The target is an RNA 2',3'-cyclic phosphodiesterase, and the binder is a nanobody that meets it on a patch of strands bordered by loops.

Target sequence: MRLFVAVYPPAAAVADLTAQVARLRIGRMATSGTDVRLADPADAHLTLAFLGEVDAGRLTDVESALGIAAETFRGGRAGSPVLRLGGGGSFGQGRFTVLWVDVRGEVDALGVLARLVRIGLRRGRLPHDEKPFRPHLTIARPGDRVDGADVAADREALHDYLGPPWPATELVLVRSHQGPRPTHDRLAAWPI

Starting nanobody: EVQLVESGGGLVQPGGSLTLSCAASGFTVGNYAMAWYRQAPGKKRELVAYIDWDDDADYMDSVKGRFTISRDNAKNSVYLQMNSLRAEDTAVYYCAKSKDMGSDPPDLSFEYWGQGTLVTVSS

Predicted starting complex, target first:
Amino acid sequence: MRLFVAVYPPAAAVADLTAQVARLRIGRMATSGTDVRLADPADAHLTLAFLGEVDAGRLTDVESALGIAAETFRGGRAGSPVLRLGGGGSFGQGRFTVLWVDVRGEVDALGVLARLVRIGLRRGRLPHDEKPFRPHLTIARPGDRVDGADVAADREALHDYLGPPWPATELVLVRSHQGPRPTHDRLAAWPI
Amino acid sequence: EVQLVESGGGLVQPGGSLTLSCAASGFTVGNYAMAWYRQAPGKKRELVAYIDWDDDADYMDSVKGRFTISRDNAKNSVYLQMNSLRAEDTAVYYCAKSKDMGSDPPDLSFEYWGQGTLVTVSS
């Protein structure tokens, strides 16, 4: 099964971001029928760790590692970290451009949580991506349908964006189902 | 050891079709972004298509609607279906693997390459 670990912004934060995206050039293009490949708001999440293919017999080991990480995180602080979506960036070029929104607020605490998750996965000899943790939320894959100048303008508009504060209250284990429109099943959650 | 072995190239007439295959060993293709690059004589290597770990795919503009990248995790293989071939598609085609696992890196770096397979489109 294909697994990742995430934090989900609440509906109010996602709605605020969706309104901001609608005001971007890519959002107006999507409203006009241009296929700019906007991310589905229902899937909006911040990935903390990507495990990839994990044998179904190892699922209990994954859950144990995440439970310990969440417990350790709670024990090390008072209250859930308060985050905001805000700032923006892009990477890639041409058809492979990705536009994303950054994370603000108690981001150092989110980094601690991500590190605790990865420590638990390593101790359990569980697979995971080892690239540096860089919290973000993908909003579009515009491709060649959007000029570089329009992407740059939307990136600048996102630099000034700052969404509402929200508490990150749960660490979520997610199963991803491959396909042209992948679906996500939330398998388990732990308070943080 | 990471290995990528391309096959399926050959000589084809304009409007024809080919399927390129990339057999991978030493890693699980389903956990990485995989790509096809091509290099025509006297030109720089260019990214043609990629597929992420969710099987979400994207293409350079000139091949969109004609080429399809796909992955078979059971065979640990990646494919490029090429239809409506044109003379400008003549190139050596390379399979490539991303450096890091996952589908959503801020920086896609394709660091592992096969030997390539030649596609010639000529009347």

The site mixes basic side chains (R2, R37, R95, K131) with aromatic ones (F50, F96). At the start, the binder's aspartate-rich CDR2 pairs with target R37 and R95, CDR1 meets target R2, G52 and E53, and CDR3 reaches target D129, K131 and H136. Numbering runs sequentially along each chain and follows no antibody scheme. All structures and binding outcomes here are computed predictions, not measurements. Each round mutates the baseline, the best design so far.

## Round 1: D100→P

Binder D100, in CDR3, rests against target K131, close to the like charge of target D129. The D100→P variant is predicted to be a worse binder than the baseline. The model finds no reliable placement for it, so contacts cannot explain the loss, though proline may restrict the loop unfavorably. D100 stays.

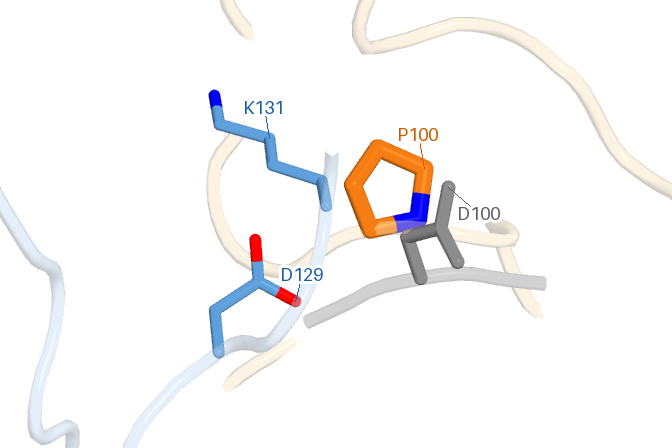
D100→P near target D129 and K131, with the old side chain gray, the new one orange and target residues blue. Throughout, dashed lines are the polar contacts of just the one model drawn; the text counts only contacts that most of the models share.

## Round 2: D55→L

Binder D55, in CDR2, lies against target Q178. From what the model says, D55→L likely has no real effect on binding. Leucine only grazes that glutamine, and hydrogen bonds from binder D54 to target S176 and binder N73 to target Q178 disappear. These contacts seem to count for little here, and the baseline is unchanged.

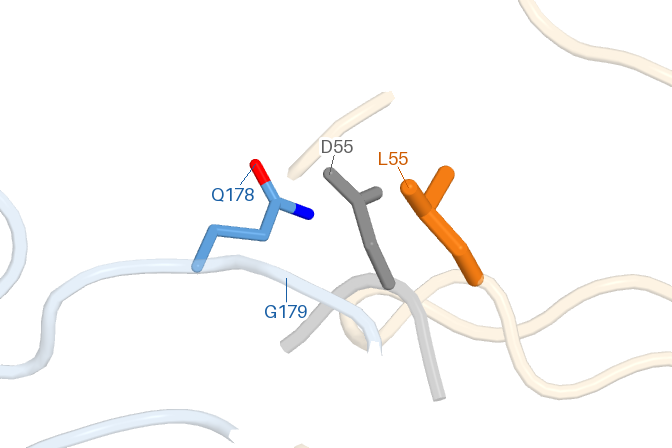
D55→L beside target Q178 and G179.

## Round 3: A57→P

Binder A57, in CDR2, has no lasting contact with the target. With A57→P in place, the target is predicted to be engaged better than by the baseline.

The P57 backbone hydrogen-bonds to target R37. Binder G30 and D54 gain hydrogen bonds to target Q178 and H184, respectively. Binder D58 gains a salt bridge to target R145 but stops leaning on target R95, and binder D104 loses its bond to target H136. Proline may hold CDR2 in a shape that suits the site. A57→P is carried forward.

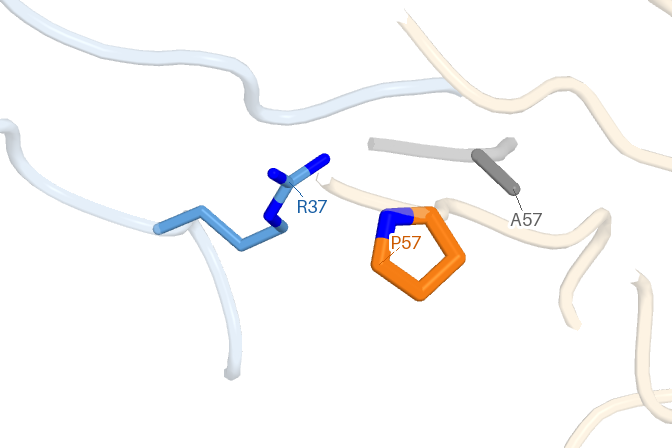
A57→P with target R37.

## Round 4: G30→Q

Binder G30, in CDR1, hydrogen-bonds through its backbone to target R2 and Q178. The G30→Q variant is modelled as a far worse binder than the baseline. No dependable bound arrangement emerges. Glycine's small size or backbone freedom may be what permits those bonds, and G30 is kept.

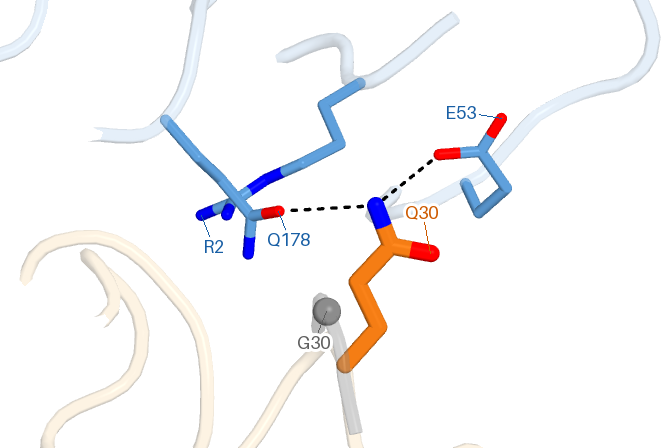
G30→Q with target R2, E53 and Q178.

## Round 5: F110→L

Binder F110, late in CDR3, makes no consistent target contact. According to the model, F110→L likely diminishes binding. Leucine makes none either, yet binder P105 loses its backbone bond to target H136, binder P106 leaves target W100, and binder K64 loses a salt bridge to target D35. The phenylalanine may support CDR3 from within the nanobody, and it stays.

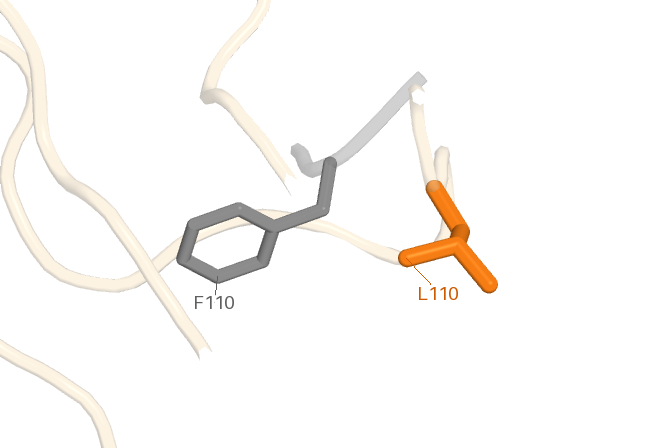
F110→L, with the old binder laid onto the new pose and no target residue close enough to draw.

## Round 6: D52→K/D104→R/P106→W

Binder D52, in CDR2, forms a salt bridge with target R141. In CDR3, D104 brushes target H136, T138 and R141, while P106 sits against target W100, R134 and H136. With all three mutations in place, predicted engagement is far worse than the baseline's.

The variant cannot be placed with confidence. Turning two acids into bases near target R141 plausibly causes repulsion, but that cannot be separated from the tryptophan's bulk. None is kept.

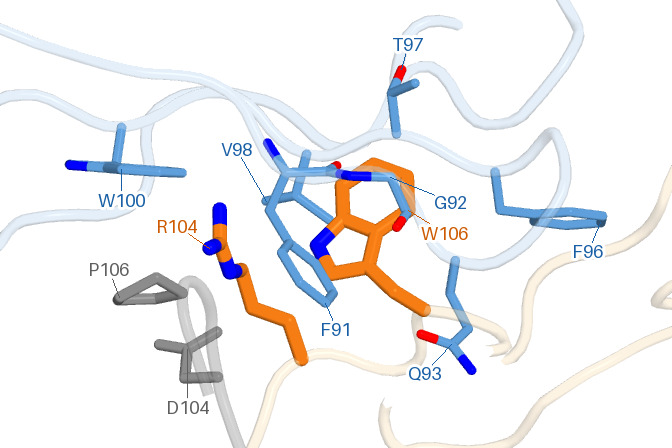
P106→W and D104→R, with the variant laid onto the earlier design's pose, among target F91, G92, Q93, F96, T97, V98 and W100.

## Round 7: N31→R/Y50→E/D104→Y

Binder N31, in CDR1, touches target F50 and G52 and hydrogen-bonds to the target's E53 backbone. CDR2's Y50 leans on target F96, and CDR3's D104 skims target H136, T138 and R141. This variant is predicted to be a far worse binder than the baseline.

Its position on the target is unresolved. Crowding by arginine, a lost aromatic contact or a lost acid could each contribute. The set is dropped.

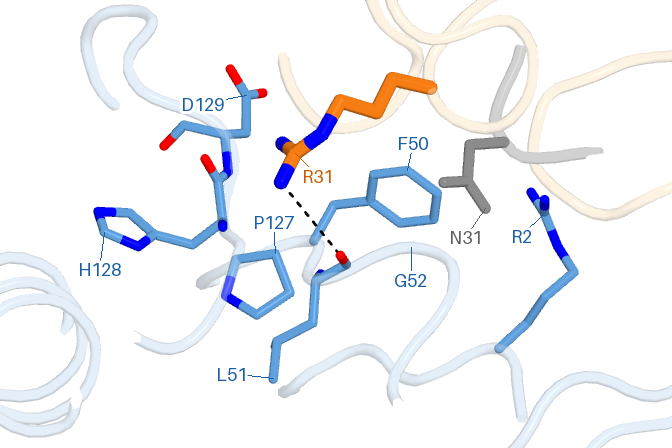
N31→R with target R2, F50, L51, G52, P127, H128 and D129.

## Round 8: D100→Q

Binder D100 still lies against target K131. The model indicates that D100→Q likely weakens binding. Glutamine keeps that contact, but binder P105 loses its hold on target V98 and its backbone bond to target H136, and binder P106 parts from target W100. Neutralizing this position apparently adds nothing and may unsettle the loop. The baseline stands.

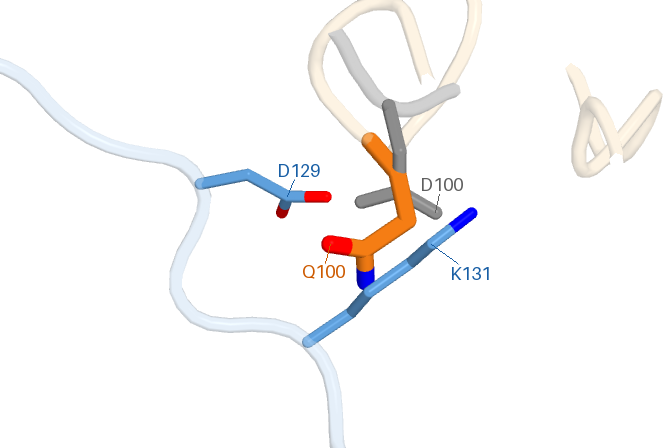
D100→Q beside target D129 and K131.

## Round 9: D56→P

Binder D56, in CDR2, makes a salt bridge with target R37. With D56→P in place, the target is expected to be engaged far worse than by the baseline. The model settles on no convincing complex. Proline both removes the charge and constrains the backbone, and either could be responsible. D56 remains.

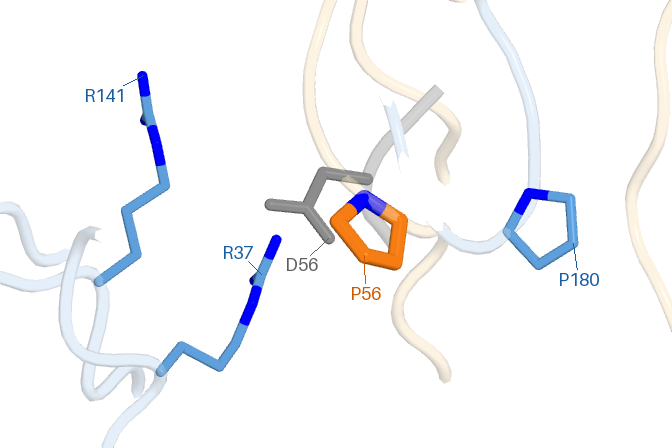
D56→P with target R37, R141 and P180.

## Round 10: P106→Y

Binder P106, in CDR3, nestles against target W100, R134 and H136. The P106→Y variant is computed to be a worse binder than the baseline. Tyrosine keeps the latter two contacts but loses target W100. Binder D104 picks up target K131, while binder P105 and K64 lose their bonds to target H136 and D35, respectively. The large ring may fit poorly here, and it is not adopted.

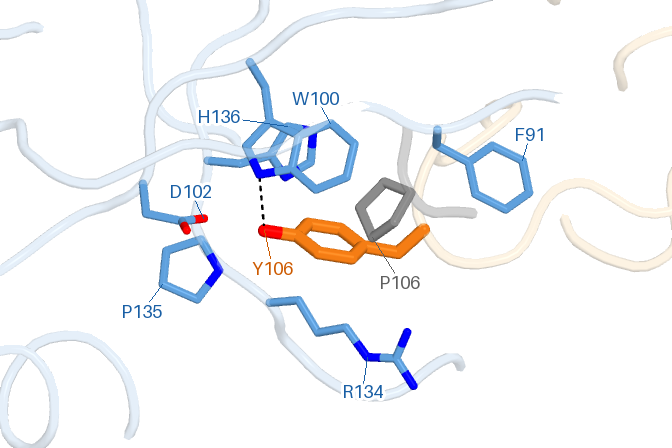
P106→Y among target F91, W100, D102, R134, P135 and H136.

## Round 11: L108→E

Binder L108, in CDR3, contacts target F91. From what the model says, L108→E likely diminishes binding. Glutamate merely brushes target Q93. The backbone bonds from binder P57 to target R37 and binder P105 to target H136 go, as does binder P106's contact with target W100. A charge probably suits this aromatic patch poorly, and L108 stays.

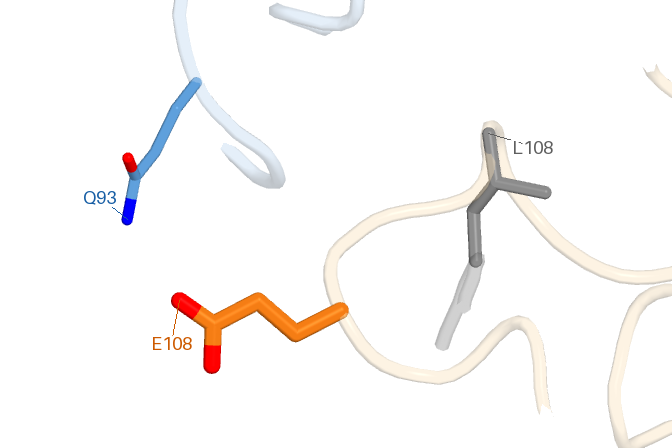
L108→E near target Q93, with the old binder laid onto the new pose.

## Round 12: D100→Y/S103→P/L108→F

All three positions lie in CDR3. Binder D100 rests on target K131, S103 only just reaches the same lysine, and L108 meets target F91. With these mutations in place, the target is predicted to be engaged better than by the baseline.

Binder Y100 spreads across target D129, E130, K131 and P132. Binder P103 touches target F50 and makes a backbone hydrogen bond to target R141, and binder F108 lies on target G92 and F96. Elsewhere, binder M101 gains target L51, and binder W53 trades target F4 and S176 for G52. Broader nonpolar contact may explain the gain, though this round cannot credit any single mutation. All three enter the baseline.

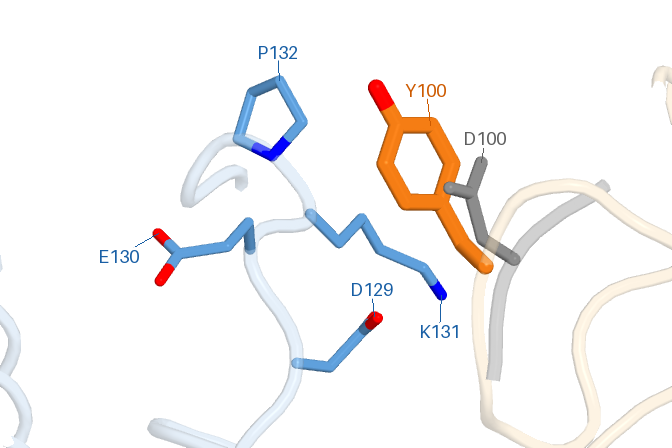
D100→Y with target D129, E130, K131 and P132.

## Round 13: N31→H

Binder N31 touches target G52 and hydrogen-bonds to the target's E53 backbone. The N31→H variant is predicted to be a far worse binder than the baseline.

Histidine keeps both contacts, and the losses appear in CDR3. Binder Y100 leaves target D129, and binder M101 loses target L51 and its backbone bond to target D129. The bulkier ring may nudge the neighboring loop. N31 is retained.

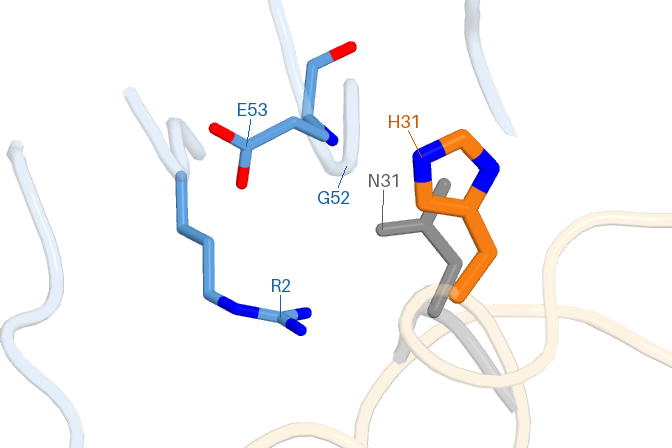
N31→H with target R2, G52 and E53.

## Round 14: D54→Q

Binder D54, in CDR2, has a salt bridge to target R2, a backbone bond to target G179 and a contact with target P182. By the model's account, D54→Q likely diminishes binding greatly.

Glutamine preserves the last two and adds a hydrogen bond to target H184, but the salt bridge is gone, and binder W53 shifts from target G52 to S176. The charge pair seems worth more than a neutral hydrogen bond. D54 stays.

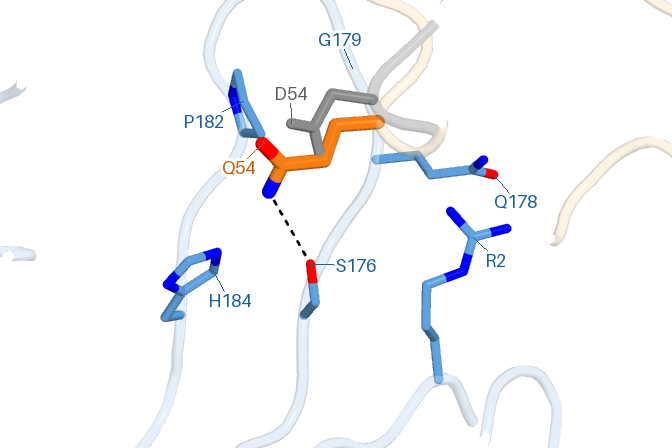
D54→Q among target R2, S176, Q178, G179, P182 and H184.

## Round 15: W53→E/D55→T/Y59→D

In CDR2, binder W53 lies against target R2, F50 and G52, with backbone bonds to target R2 and Q178. Binder D55 touches target Q178, and the backbone of binder Y59 bonds to target R95. With this trio in place, modelled engagement is far worse than the baseline's.

No trustworthy placement results. Losing the tryptophan's broad face is a plausible cause, but the other mutations may share in it. None is carried forward.

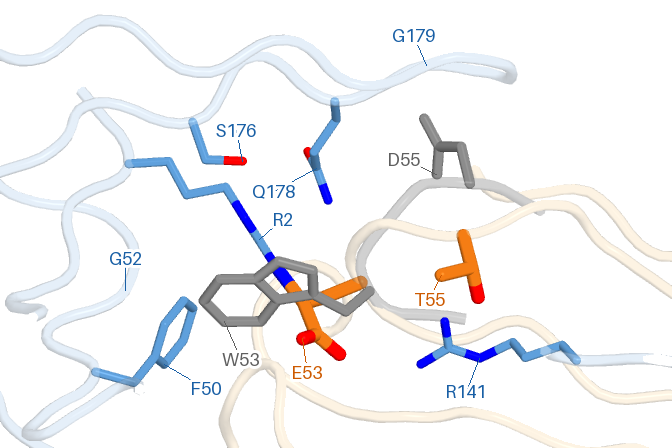
W53→E and D55→T with target R2, F50, G52, R141, S176, Q178 and G179.

## Round 16: Y100→D

Binder Y100 covers target D129 through P132, and this mutation restores the starting residue. The Y100→D variant is expected to be a worse binder than the baseline.

Aspartate reaches only target K131. Binder M101 and D104 lose hydrogen bonds to target D129 and H136, respectively, and binder F108 leaves target G92. This isolates a contribution from tyrosine, which stays. Since proline and glutamine both fare worse than aspartate, the benefit probably comes from the ring's coverage more than from removing a charge.

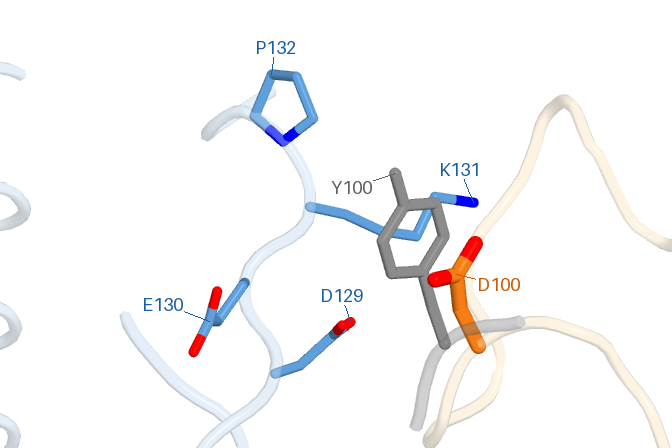
Y100→D with target D129, E130, K131 and P132.

## Round 17: P106→I

In the current baseline, binder P106 no longer holds a stable target contact. From what the model says, P106→I likely enhances binding.

Isoleucine settles against target F91 and W100, and binder D107 gains a salt bridge to target K131, while binder F108 gives up target G92. A branched aliphatic side chain may fit these aromatics better than tyrosine does, although the two are tested in different baselines. P106→I is carried forward.

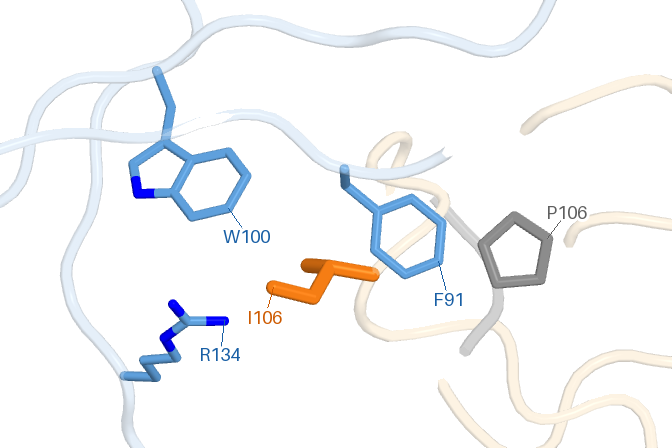
P106→I with target F91, W100 and R134, the old binder laid onto the new pose.

## Round 18: Y50→L/W53→L/G102→F

Binder Y50 rests on target F96. Binder W53 covers target R2, F50 and G52 and hydrogen-bonds to target S176, alongside its backbone bonds. CDR3's G102 grazes target F50. With these mutations in place, the target is predicted to be engaged far worse than by the baseline.

Binder L50 keeps target F96, but binder L53 loses target G52 and S176. Binder F102 bonds through its backbone to target D129 and presses on target R141. The nanobody shifts, losing contacts that include the salt bridge from binder D52 to target R141. Smaller CDR2 side chains and added CDR3 bulk may both displace it. The baseline is kept.

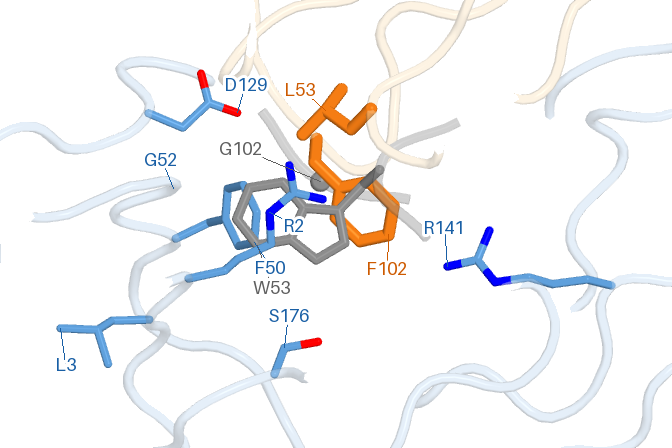
W53→L and G102→F with target R2, L3, F50, G52, D129, R141 and S176.

## The resulting design

The best design is that of round 17, carrying A57→P/D100→Y/S103→P/P106→I/L108→F. It is predicted to bind far better than the start, with moderate confidence in the modelled interface.

Final nanobody: EVQLVESGGGLVQPGGSLTLSCAASGFTVGNYAMAWYRQAPGKKRELVAYIDWDDDPDYMDSVKGRFTISRDNAKNSVYLQMNSLRAEDTAVYYCAKSKYMGPDPIDFSFEYWGQGTLVTVSS

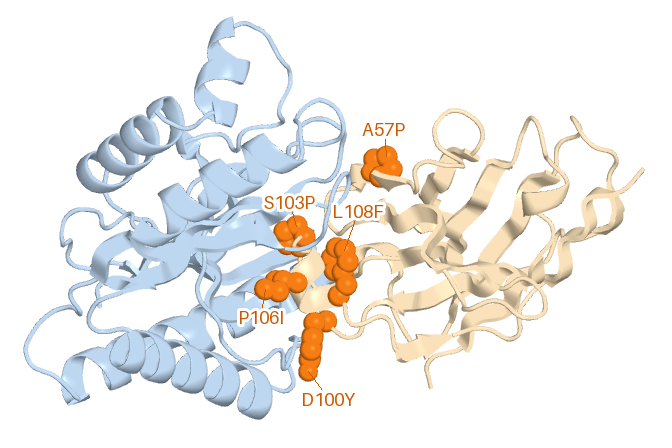
The whole final complex, with the target pale blue, the binder pale orange and side chains that differ from the start as orange spheres.

The predictions favor acids facing the target's basic residues: binder D54 at target R2, D56 at target R37 and R141, D52 and D104 at target R141, and D107 at target K131. The evidence is most direct for D54, whereas binder D55 tolerates leucine. They also favor compact G30 and N31 in CDR1, and proline at binder position 57 but not at 56 or 100.

For packing, the predictions favor tyrosine at binder position 100, over the target's D129 to P132 loop, and isoleucine at 106, against target F91 and W100. Binder W53, M101 and P103 surround target F50, though none is tested alone. Binder F108 arrives with other mutations and ends without a steady contact, so its value is uncertain.

The changes to avoid, on these predictions, are enlarging binder positions 30 and 31, removing the acids that pair with target arginines, placing a bulky ring at 106 or an acid at 108, and trimming F110, which appears to help indirectly.